A minibinder against a bacterial head decoration protein

A phenylalanine on a strand of a bacterial head decoration protein offered a binder both a backbone to pair with and an aromatic ring to lean on. That protein was the target, and the starting design was a 64-residue minibinder.

Target sequence: MPVIIEGKRLNDILKWEESNYYSREKATIAAGQILTLAAVVGKQTANGKIYQIDFTASDGTENAYGFVIADYDAASGDIEGVVIVREAIVAKDSLVFPETATQPESDAALAQLKSAGIIEREEA

Starting binder: MSDVEFWVPAEDGRPSPDALAVARQIIRENDGADRFNVQLLGYDPDTDQYRWRIIRLRRARARG

Co-folded model of the target and the binder:
Amino acid sequence: MPVIIEGKRLNDILKWEESNYYSREKATIAAGQILTLAAVVGKQTANGKIYQIDFTASDGTENAYGFVIADYDAASGDIEGVVIVREAIVAKDSLVFPETATQPESDAALAQLKSAGIIEREEA
Amino acid sequence: MSDVEFWVPAEDGRPSPDALAVARQIIRENDGADRFNVQLLGYDPDTDQYRWRIIRLRRARARG
């Protein structure tokens, strides 16, 4: 179980979701991935597993599938995690991307999330 | 600074659960960022080590 000791909590990021049952999906975090709360993730088409978003890939992980709601450490093997994949409101600028992502890349990822019903709002 | 790569010896032929601890030490020694992902890149059978990459994270920059 991931532990949030200090810093951001999920409530600082996720402001609303349609419901836990609808907006969240259980997903396999792929072996070798260590993911931080609020990181945007992709899903590899061939195996259906979750990886950090990789804008240079062509295996499906270049697309924004959703974002993780906890820290996940899958260094030694696949683990079960939870991803917000639809109908949710997040605090503006709370989702995180690889530092090397260009602004067009992160903008496109946010547009993909918006098409799934995940929108950003300031202090609603 | 671009992504940082590092090596960790395999544990019983598998990727080590210590990868996050090593990444945290590297980050602390360089810039102290506490928001990053880590990604397994591959395995070198000659040295029995796995290669990892630290991916520093940024927020989406608001256009307005």
């Amino acid at each position: 179980m991931p532990v949030i000791i200090e810093g951001k909590r999920l409530n600082d990021i996720l402001k609303w979701e349609e419901s836990n049952y609808y907006s969240r999906e259980k997903a396999t975090i792929a072996a070798g991935q260590i993911l931080t709360l609020a990181a945007v993730v992709g899903k590899q088409t061939a195996n259906g597993k979750i990886y950090q978003i990789d804008f240079t890939a062509s295996d499906g992980t270049e697309n924004a599938y959703g974002f993780v709601i906890a820290d996940y450490d899958a260094a030694s093997g696949d683990i079960e995690g939870v991803v917000i994949v639809r109908e949710a409101i997040v605090a503006k600028d709370s989702l995180v991307f690889p530092e090397t992502a260009t602004q067009p890349e992160s903008d496109a990822a946010l547009a993909q999330l918006k098409s799934a019903g995940i929108i950003e709002r300031e202090e609603a | 600074m671009s992504d940082v790569e590092f090596w960790v010896p395999a544990e019983d032929g598998r990727p080590s659960p210590d990868a996050l601890a090593v990444a945290r030490q590297i980050i602390r020694e360089n810039d102290g960022a506490d928001r990053f992902n880590v990604q397994l890149l591959g395995y070198d059978p000659d040295t029995d080590q796995y290669r990892w990459r630290i991916i520093r994270l940024r927020r989406a920059r608001a256009r307005g």

Every structure and binding outcome here was a computed prediction, not a measurement.

The binder's second strand paired with the target at Gly32 and Ile34, and its third at Phe97 and Glu99. Each mutant was made from the parent, the best design so far, and its edits were kept only if it was predicted to improve on that parent. All edits refer to the binder.

The first mutant was p.Leu40Glu + p.Leu57Ile. Leu40 had paired with and rested on target Gly32, while Leu57 lay against target Thr36, Val96 and Phe97. When these edits were introduced, the prediction was far looser binding. No reliable complex emerged. A charge beside the strand pairing, or altered branching against a largely nonpolar patch, could have been responsible.

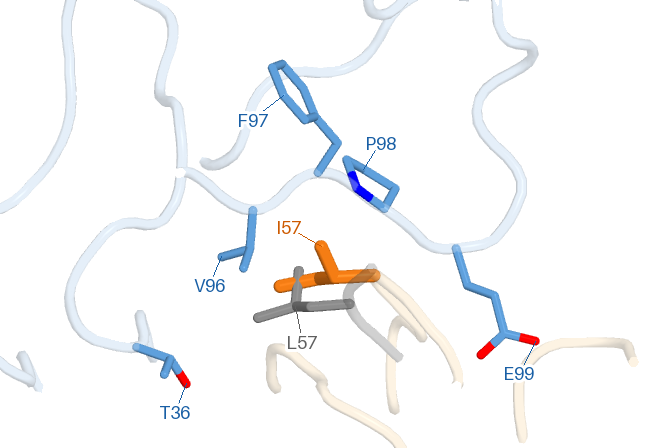
The p.Leu57Ile edit on the parent's pose near target Thr36, Val96 and Phe97, with the old side chain gray, the new one orange and target residues blue. Here and below, any dashes link polar atoms that lie close in one sampled model; the text goes by what most predictions agree on, which may be fewer bonds.

In p.Leu20Val + p.Arg59Ile, the helical leucine had touched target Ile34, and the arginine had contacted target Asp93 and hydrogen-bonded to its backbone. Checked in silico, the pair looked like a major downgrade. Its placement was uncertain. Valine has less reach than leucine, and isoleucine offers an aspartate no polar partner.

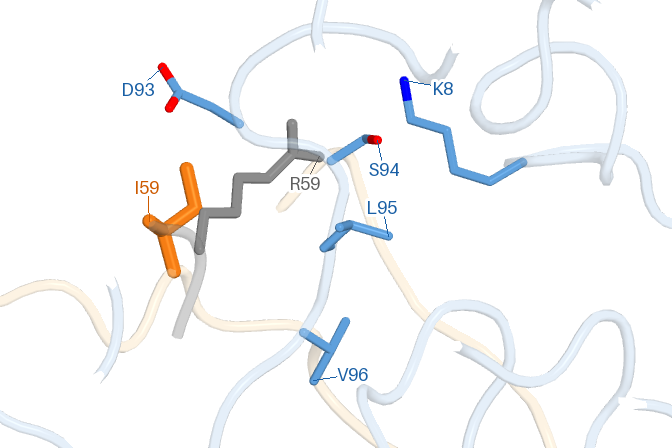
The p.Arg59Ile edit near target Asp93 and Val96.

Next came p.Arg58Val + p.Arg61His. Arg58 had paired with target Phe97, lain along Glu99 and Ala101, and hydrogen-bonded to Ser106 and the backbones of Ala101 and Thr102. Binder Arg61 had only grazed target Asp93 and Gln103. With both edits installed, the binder was predicted to be far inferior. It shifted position, neither new residue held a steady contact, and binder Arg35, Ile55 and Ala60 lost contacts too. Removing the long arginine's hydrogen bonds at position 58 was the likelier cause.

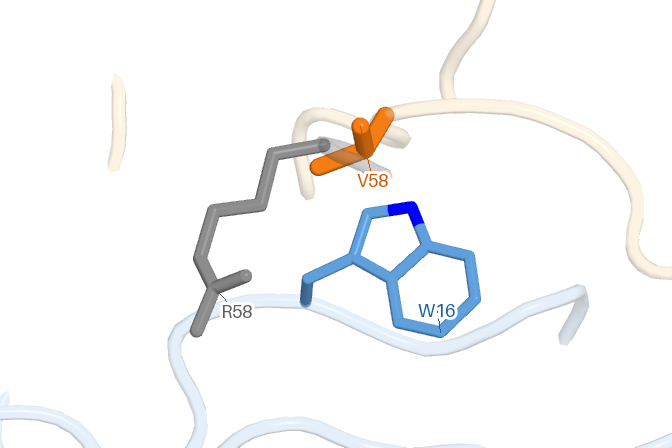
The p.Arg58Val edit near target Trp16, with the old binder laid onto the new pose.

The mutant p.Asn37Ser + p.Arg59Asp changed the arginine at target Asp93 and an asparagine that had touched target Leu35 and hydrogen-bonded to Gln52 and the Thr36 backbone. Once these edits were introduced, the modelled binder became much weaker. It found no dependable pose. Serine was perhaps too short to bridge those partners, and the new aspartate may have repelled target Asp93.

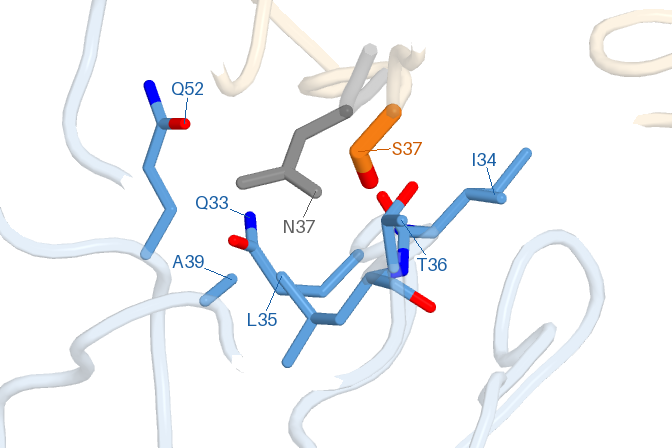
The p.Asn37Ser edit on the parent's pose near target Leu35, Thr36 and Gln52.

In p.Tyr43His + p.Leu57Ala, the tyrosine had made no lasting target contact, whereas the leucine had covered target Thr36, Val96 and Phe97. The calculation showed much looser binding. The complex could not be placed with confidence, plausibly because alanine left that patch poorly covered.

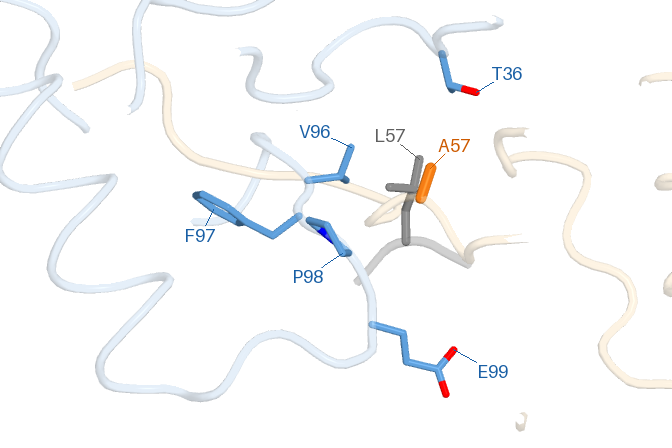
The p.Leu57Ala edit on the parent's pose near target Thr36, Val96 and Phe97.

The pair p.Leu57Trp + p.Arg58Leu replaced both neighbors that had met target Phe97, one by packing and one by backbone pairing. In silico, it looked like a severe downgrade. No convincing arrangement was found. Tryptophan may have crowded the patch, and leucine's side chain could supply none of the arginine's hydrogen bonds.

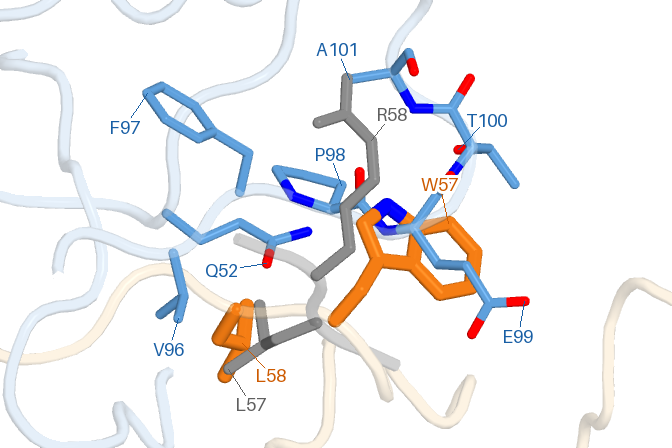
The p.Leu57Trp + p.Arg58Leu edits on the parent's pose near target Val96, Phe97 and Ala101.

The mutant p.Leu20Phe + p.Arg59Met returned to the residues touching target Ile34 and Asp93, respectively. With these installed, the binder was computed to be greatly inferior. Its pose was unresolved. A rigid ring may have fitted poorly against target Ile34, while methionine kept much of arginine's length without its charge.

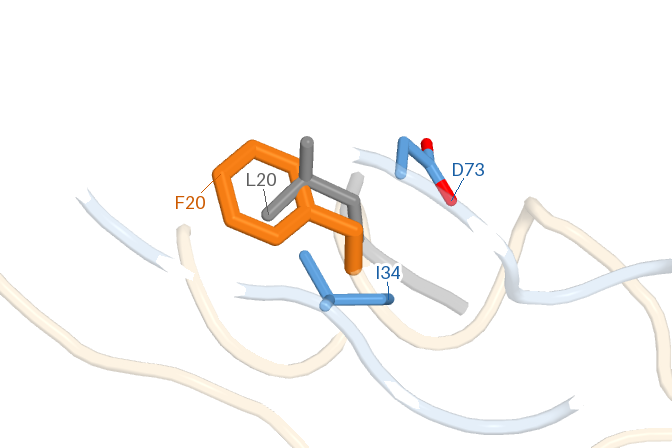
The p.Leu20Phe edit on the parent's pose near target Ile34 and Asp73.

In p.Pro17Leu + p.Arg61Ser, the proline had brushed target Asp73, Ala75 and Ser76, and the arginine had skimmed target Asp93 and Gln103. After these edits, the predicted binder became far weaker. No trustworthy complex formed. Such marginal contacts did not explain the loss, although proline may have helped shape its loop.

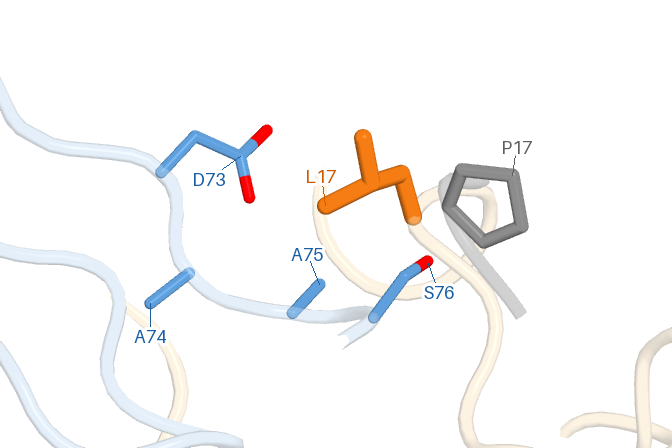
The p.Pro17Leu edit on the parent's pose near target Asp73, Ala75 and Ser76.

The pair p.Ser16Asn + p.Ile55Leu altered a serine lightly touching target Ala75 and Ser76 and an isoleucine resting on target Gln52 and Pro98. Much looser binding was predicted. The new contacts could not be established. Leucine lacks the branch at the beta carbon that suits isoleucine to strands, which may have mattered.

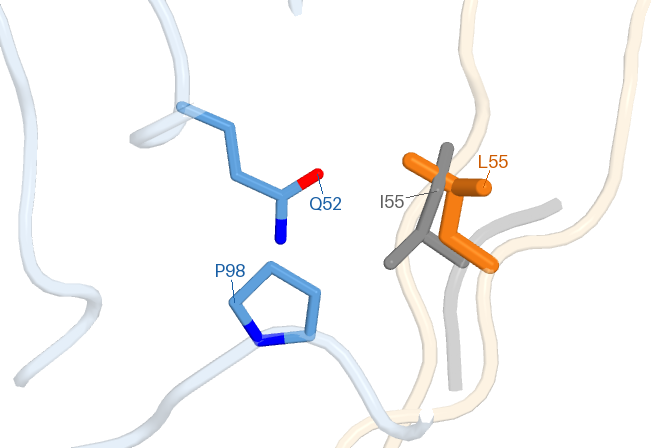
The p.Ile55Leu edit near target Gln52 and Pro98.

In p.Asp34Ala + p.Arg61His, the aspartate had no steady partner on the target, and the arginine had only its glancing contacts with target Asp93 and Gln103. Checked in silico, the mutant looked like an upgrade, and it became the parent. Binder Ala34 made no steady contact either. Binder His61 settled against target Asp93, bonded to it through the backbone and hydrogen-bonded to target Glu120, while binder Ala60 gained a backbone hydrogen bond to target Asp93. The compact polar ring probably suited this acidic corner, though its effect was not separated from the aspartate's removal. Its earlier appearance alongside p.Arg58Val had evidently not shown what it could do.

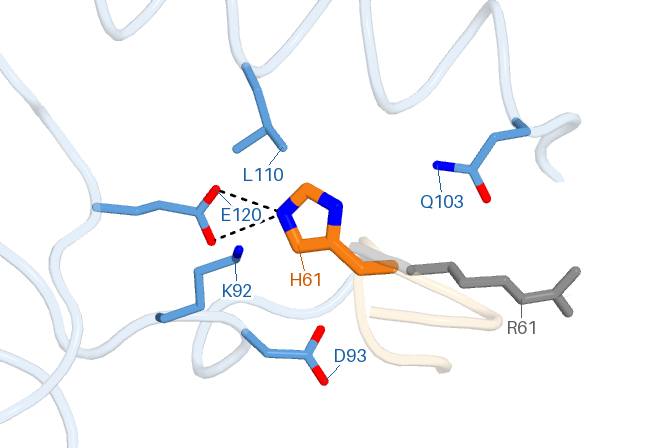
The p.Arg61His edit near target Lys92, Asp93 and Glu120.

The mutant p.Leu20Lys + p.Ala60Met changed the leucine on target Ile34 and an alanine tucked against target Phe97 and Leu110, its backbone bonded to target Asp93 and Gln103. With these installed, the modelled binder proved far inferior. It had no reliable pose. Lysine brought charge to a nonpolar contact, and methionine may have overfilled the alanine's space.

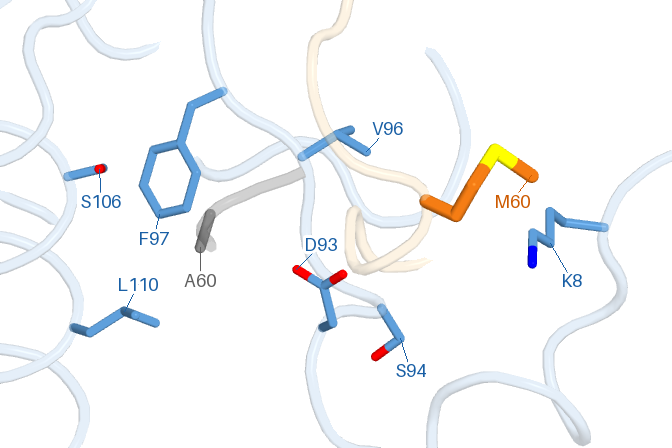
The p.Ala60Met edit on the parent's pose near target Phe97, Ser106 and Leu110.

In p.Arg58Ser + p.Ala60Asn, the arginine had reached from target Phe97 to Ser106, and the alanine had nestled by target Phe97 and Leu110. Once edited, the binder became weaker in the prediction. Binder Ser58 kept the pairing with target Phe97 and contact with Glu99 but lost Ala101, Thr102 and Ser106. Binder Asn60 packed against target Phe97, Ser106 and Leu110 and hydrogen-bonded to Ser106 and Asp107, but gave up the backbone bonds to Asp93 and Gln103. The new bonds apparently did not repay those lost.

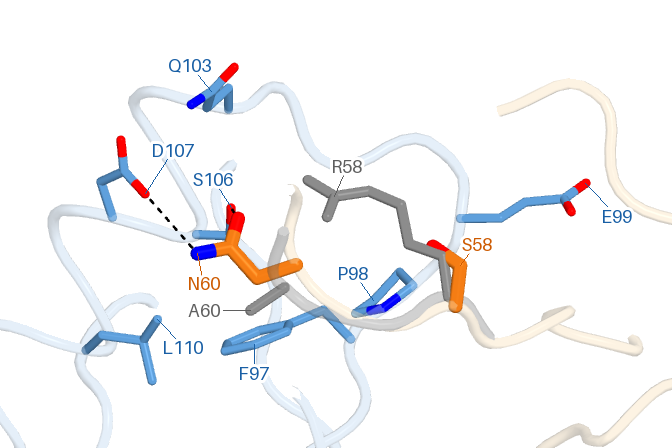
The p.Arg58Ser + p.Ala60Asn edits near target Phe97, Ser106, Asp107 and Leu110.

The pair p.Val38Tyr + p.Arg56Tyr replaced residues that had paired with and lain against target Ile34 and Glu99, respectively. The calculation gave far looser binding. No secure pose remained. Backbone bonds can survive a substitution in principle, but a ring may have crowded target Ile34, and target Glu99 lost a positive neighbor.

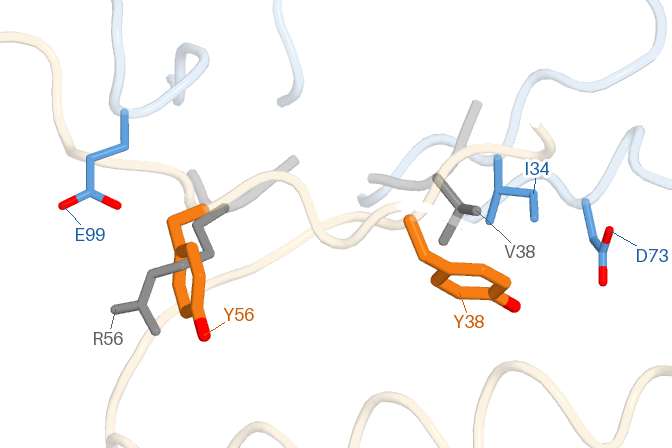
The p.Val38Tyr + p.Arg56Tyr edits near target Ile34, Asp73 and Glu99.

In p.Trp52Leu + p.Leu57Asn, the tryptophan had covered target Gly32 and Ala75, and the leucine the patch around target Val96. In silico, this looked like a steep downgrade. The binder's position was indeterminate. Small target residues leave room for a broad ring that leucine might not fill, and asparagine put a polar amide on a largely nonpolar surface.

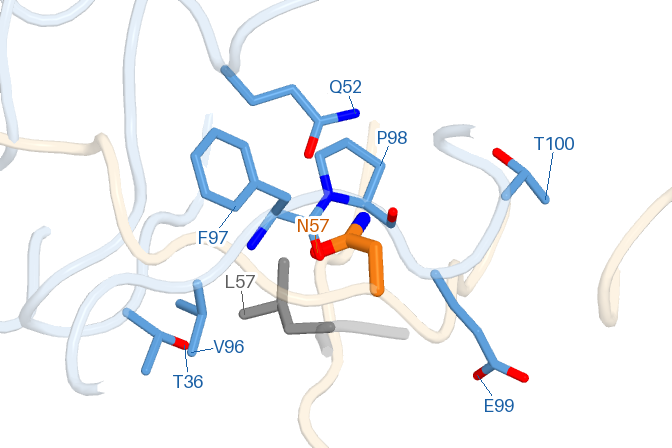
The p.Leu57Asn edit on the parent's pose near target Thr36, Val96 and Phe97.

The mutant p.Tyr43His + p.Ile55Thr changed the tyrosine that lacked a steady partner and the isoleucine on target Gln52 and Pro98. With both installed, the binder was predicted to be superior, and it became the parent. Binder His43 made no lasting contact. Binder Thr55 kept both packing partners and added a hydrogen bond to target Gln52, which binder Gln39 now also touched and hydrogen-bonded. Threonine probably helped by combining beta branching with a hydroxyl, though a contribution from the histidine could not be excluded. The result also pointed to p.Leu57Ala as the liability in the earlier mutant carrying p.Tyr43His.

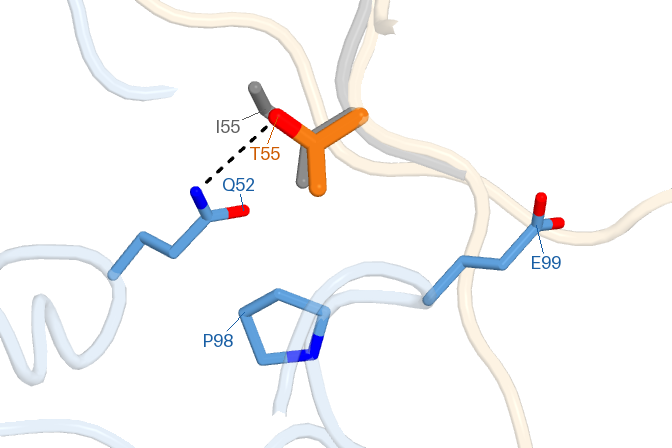
The p.Ile55Thr edit near target Gln52 and Pro98.

In p.Thr55Gln + p.His61Asp, the threonine had bonded to target Gln52 and touched Pro98, and the histidine had engaged target Lys92, Asp93 and Glu120. Once these edits were introduced, the computed binder became much weaker. No credible complex resulted. Glutamine lacked beta branching, and aspartate would have faced the target's acidic side chains.

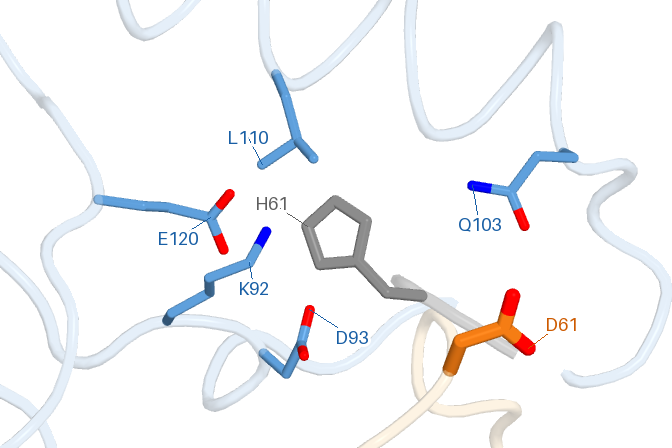
The p.His61Asp edit near target Lys92, Asp93 and Glu120.

The pair p.Ala19Asn + p.Gln39Glu altered an alanine just reaching target Ile34 and Ala75 and the glutamine bonded to target Gln52. Far looser binding was predicted. The pose was uncertain. Glutamate kept glutamine's shape but traded its hydrogen-bond donor for a charge, and asparagine may have strained the binder's helix.

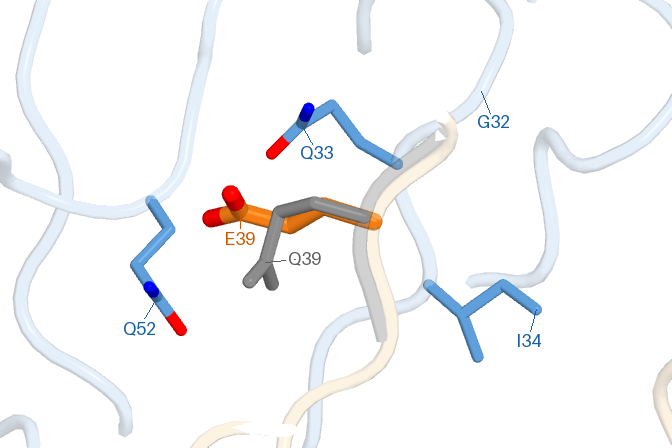
The p.Gln39Glu edit on the parent's pose near target Gln33 and Gln52.

In p.Val38His + p.Gln39His, the valine had paired with and touched target Ile34, and the glutamine had bonded to target Gln52. Checked in silico, the mutant looked like a large downgrade. It could not be positioned reliably. As with tyrosine, a ring at position 38 may have been too bulky, and histidine may have missed glutamine's bonding geometry.

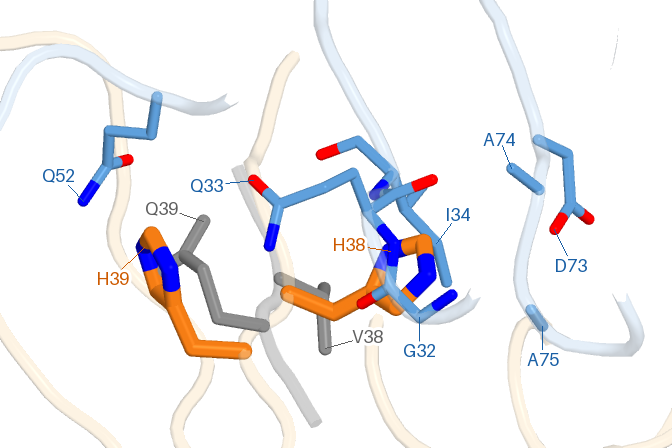
The p.Val38His + p.Gln39His edits on the parent's pose near target Ile34 and Gln52.

The mutant p.Arg35Leu + p.Leu57Ala replaced an arginine hydrogen-bonded to the backbone of target Leu37 and the leucine on target Thr36, Val96 and Phe97. With these installed, the binder was expected to be far inferior. No well-defined complex appeared. The alanine again plausibly left a gap, so the cost of losing the arginine remained unknown.

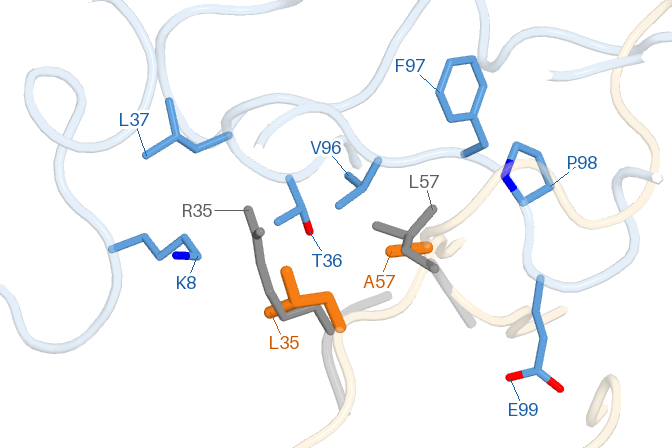
The p.Arg35Leu + p.Leu57Ala edits on the parent's pose near target Leu37, Val96 and Phe97.

The best design carried p.Asp34Ala + p.Tyr43His + p.Ile55Thr + p.Arg61His. It was predicted to bind far better than the start, with a confidently modelled interface in which binder Arg59 formed a salt bridge with target Asp93.

Final binder: MSDVEFWVPAEDGRPSPDALAVARQIIRENDGAARFNVQLLGHDPDTDQYRWRITRLRRAHARG

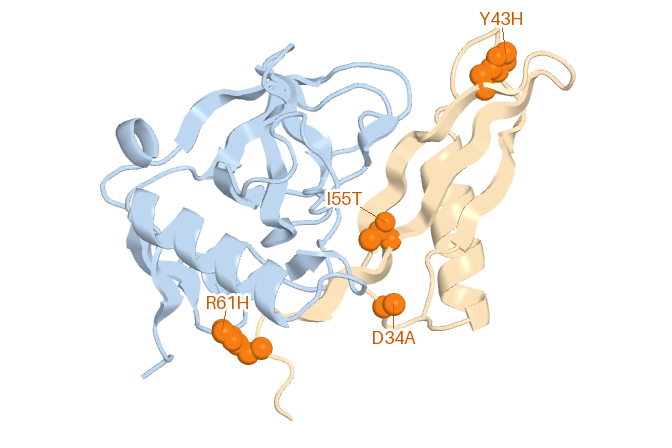
The final complex, with the target pale blue, the binder pale orange and side chains that differ from the start as orange spheres.

Because edits came in pairs, preferences at single positions remained inferences. The predictions favored keeping both strand pairings, binder Val38 and Leu40 with target Ile34 and Gly32, and binder Arg56 and Arg58 with target Glu99 and Phe97. Nonpolar contacts appeared to need a close fit: leucine at binder positions 20 and 57, tryptophan at 52 and a small alanine at 60. Target Gln52 was best served by neutral polar partners, binder Asn37, Gln39 and the beta-branched Thr55. The models also favored a long hydrogen-bond donor at binder position 58, arginine at 59 for target Asp93, and histidine at 61 for target Glu120. They disfavored mutants that resized or reshaped binder Leu57, shortened Arg58, put rings at position 38, or brought acidic side chains toward target Asp93 and Glu120.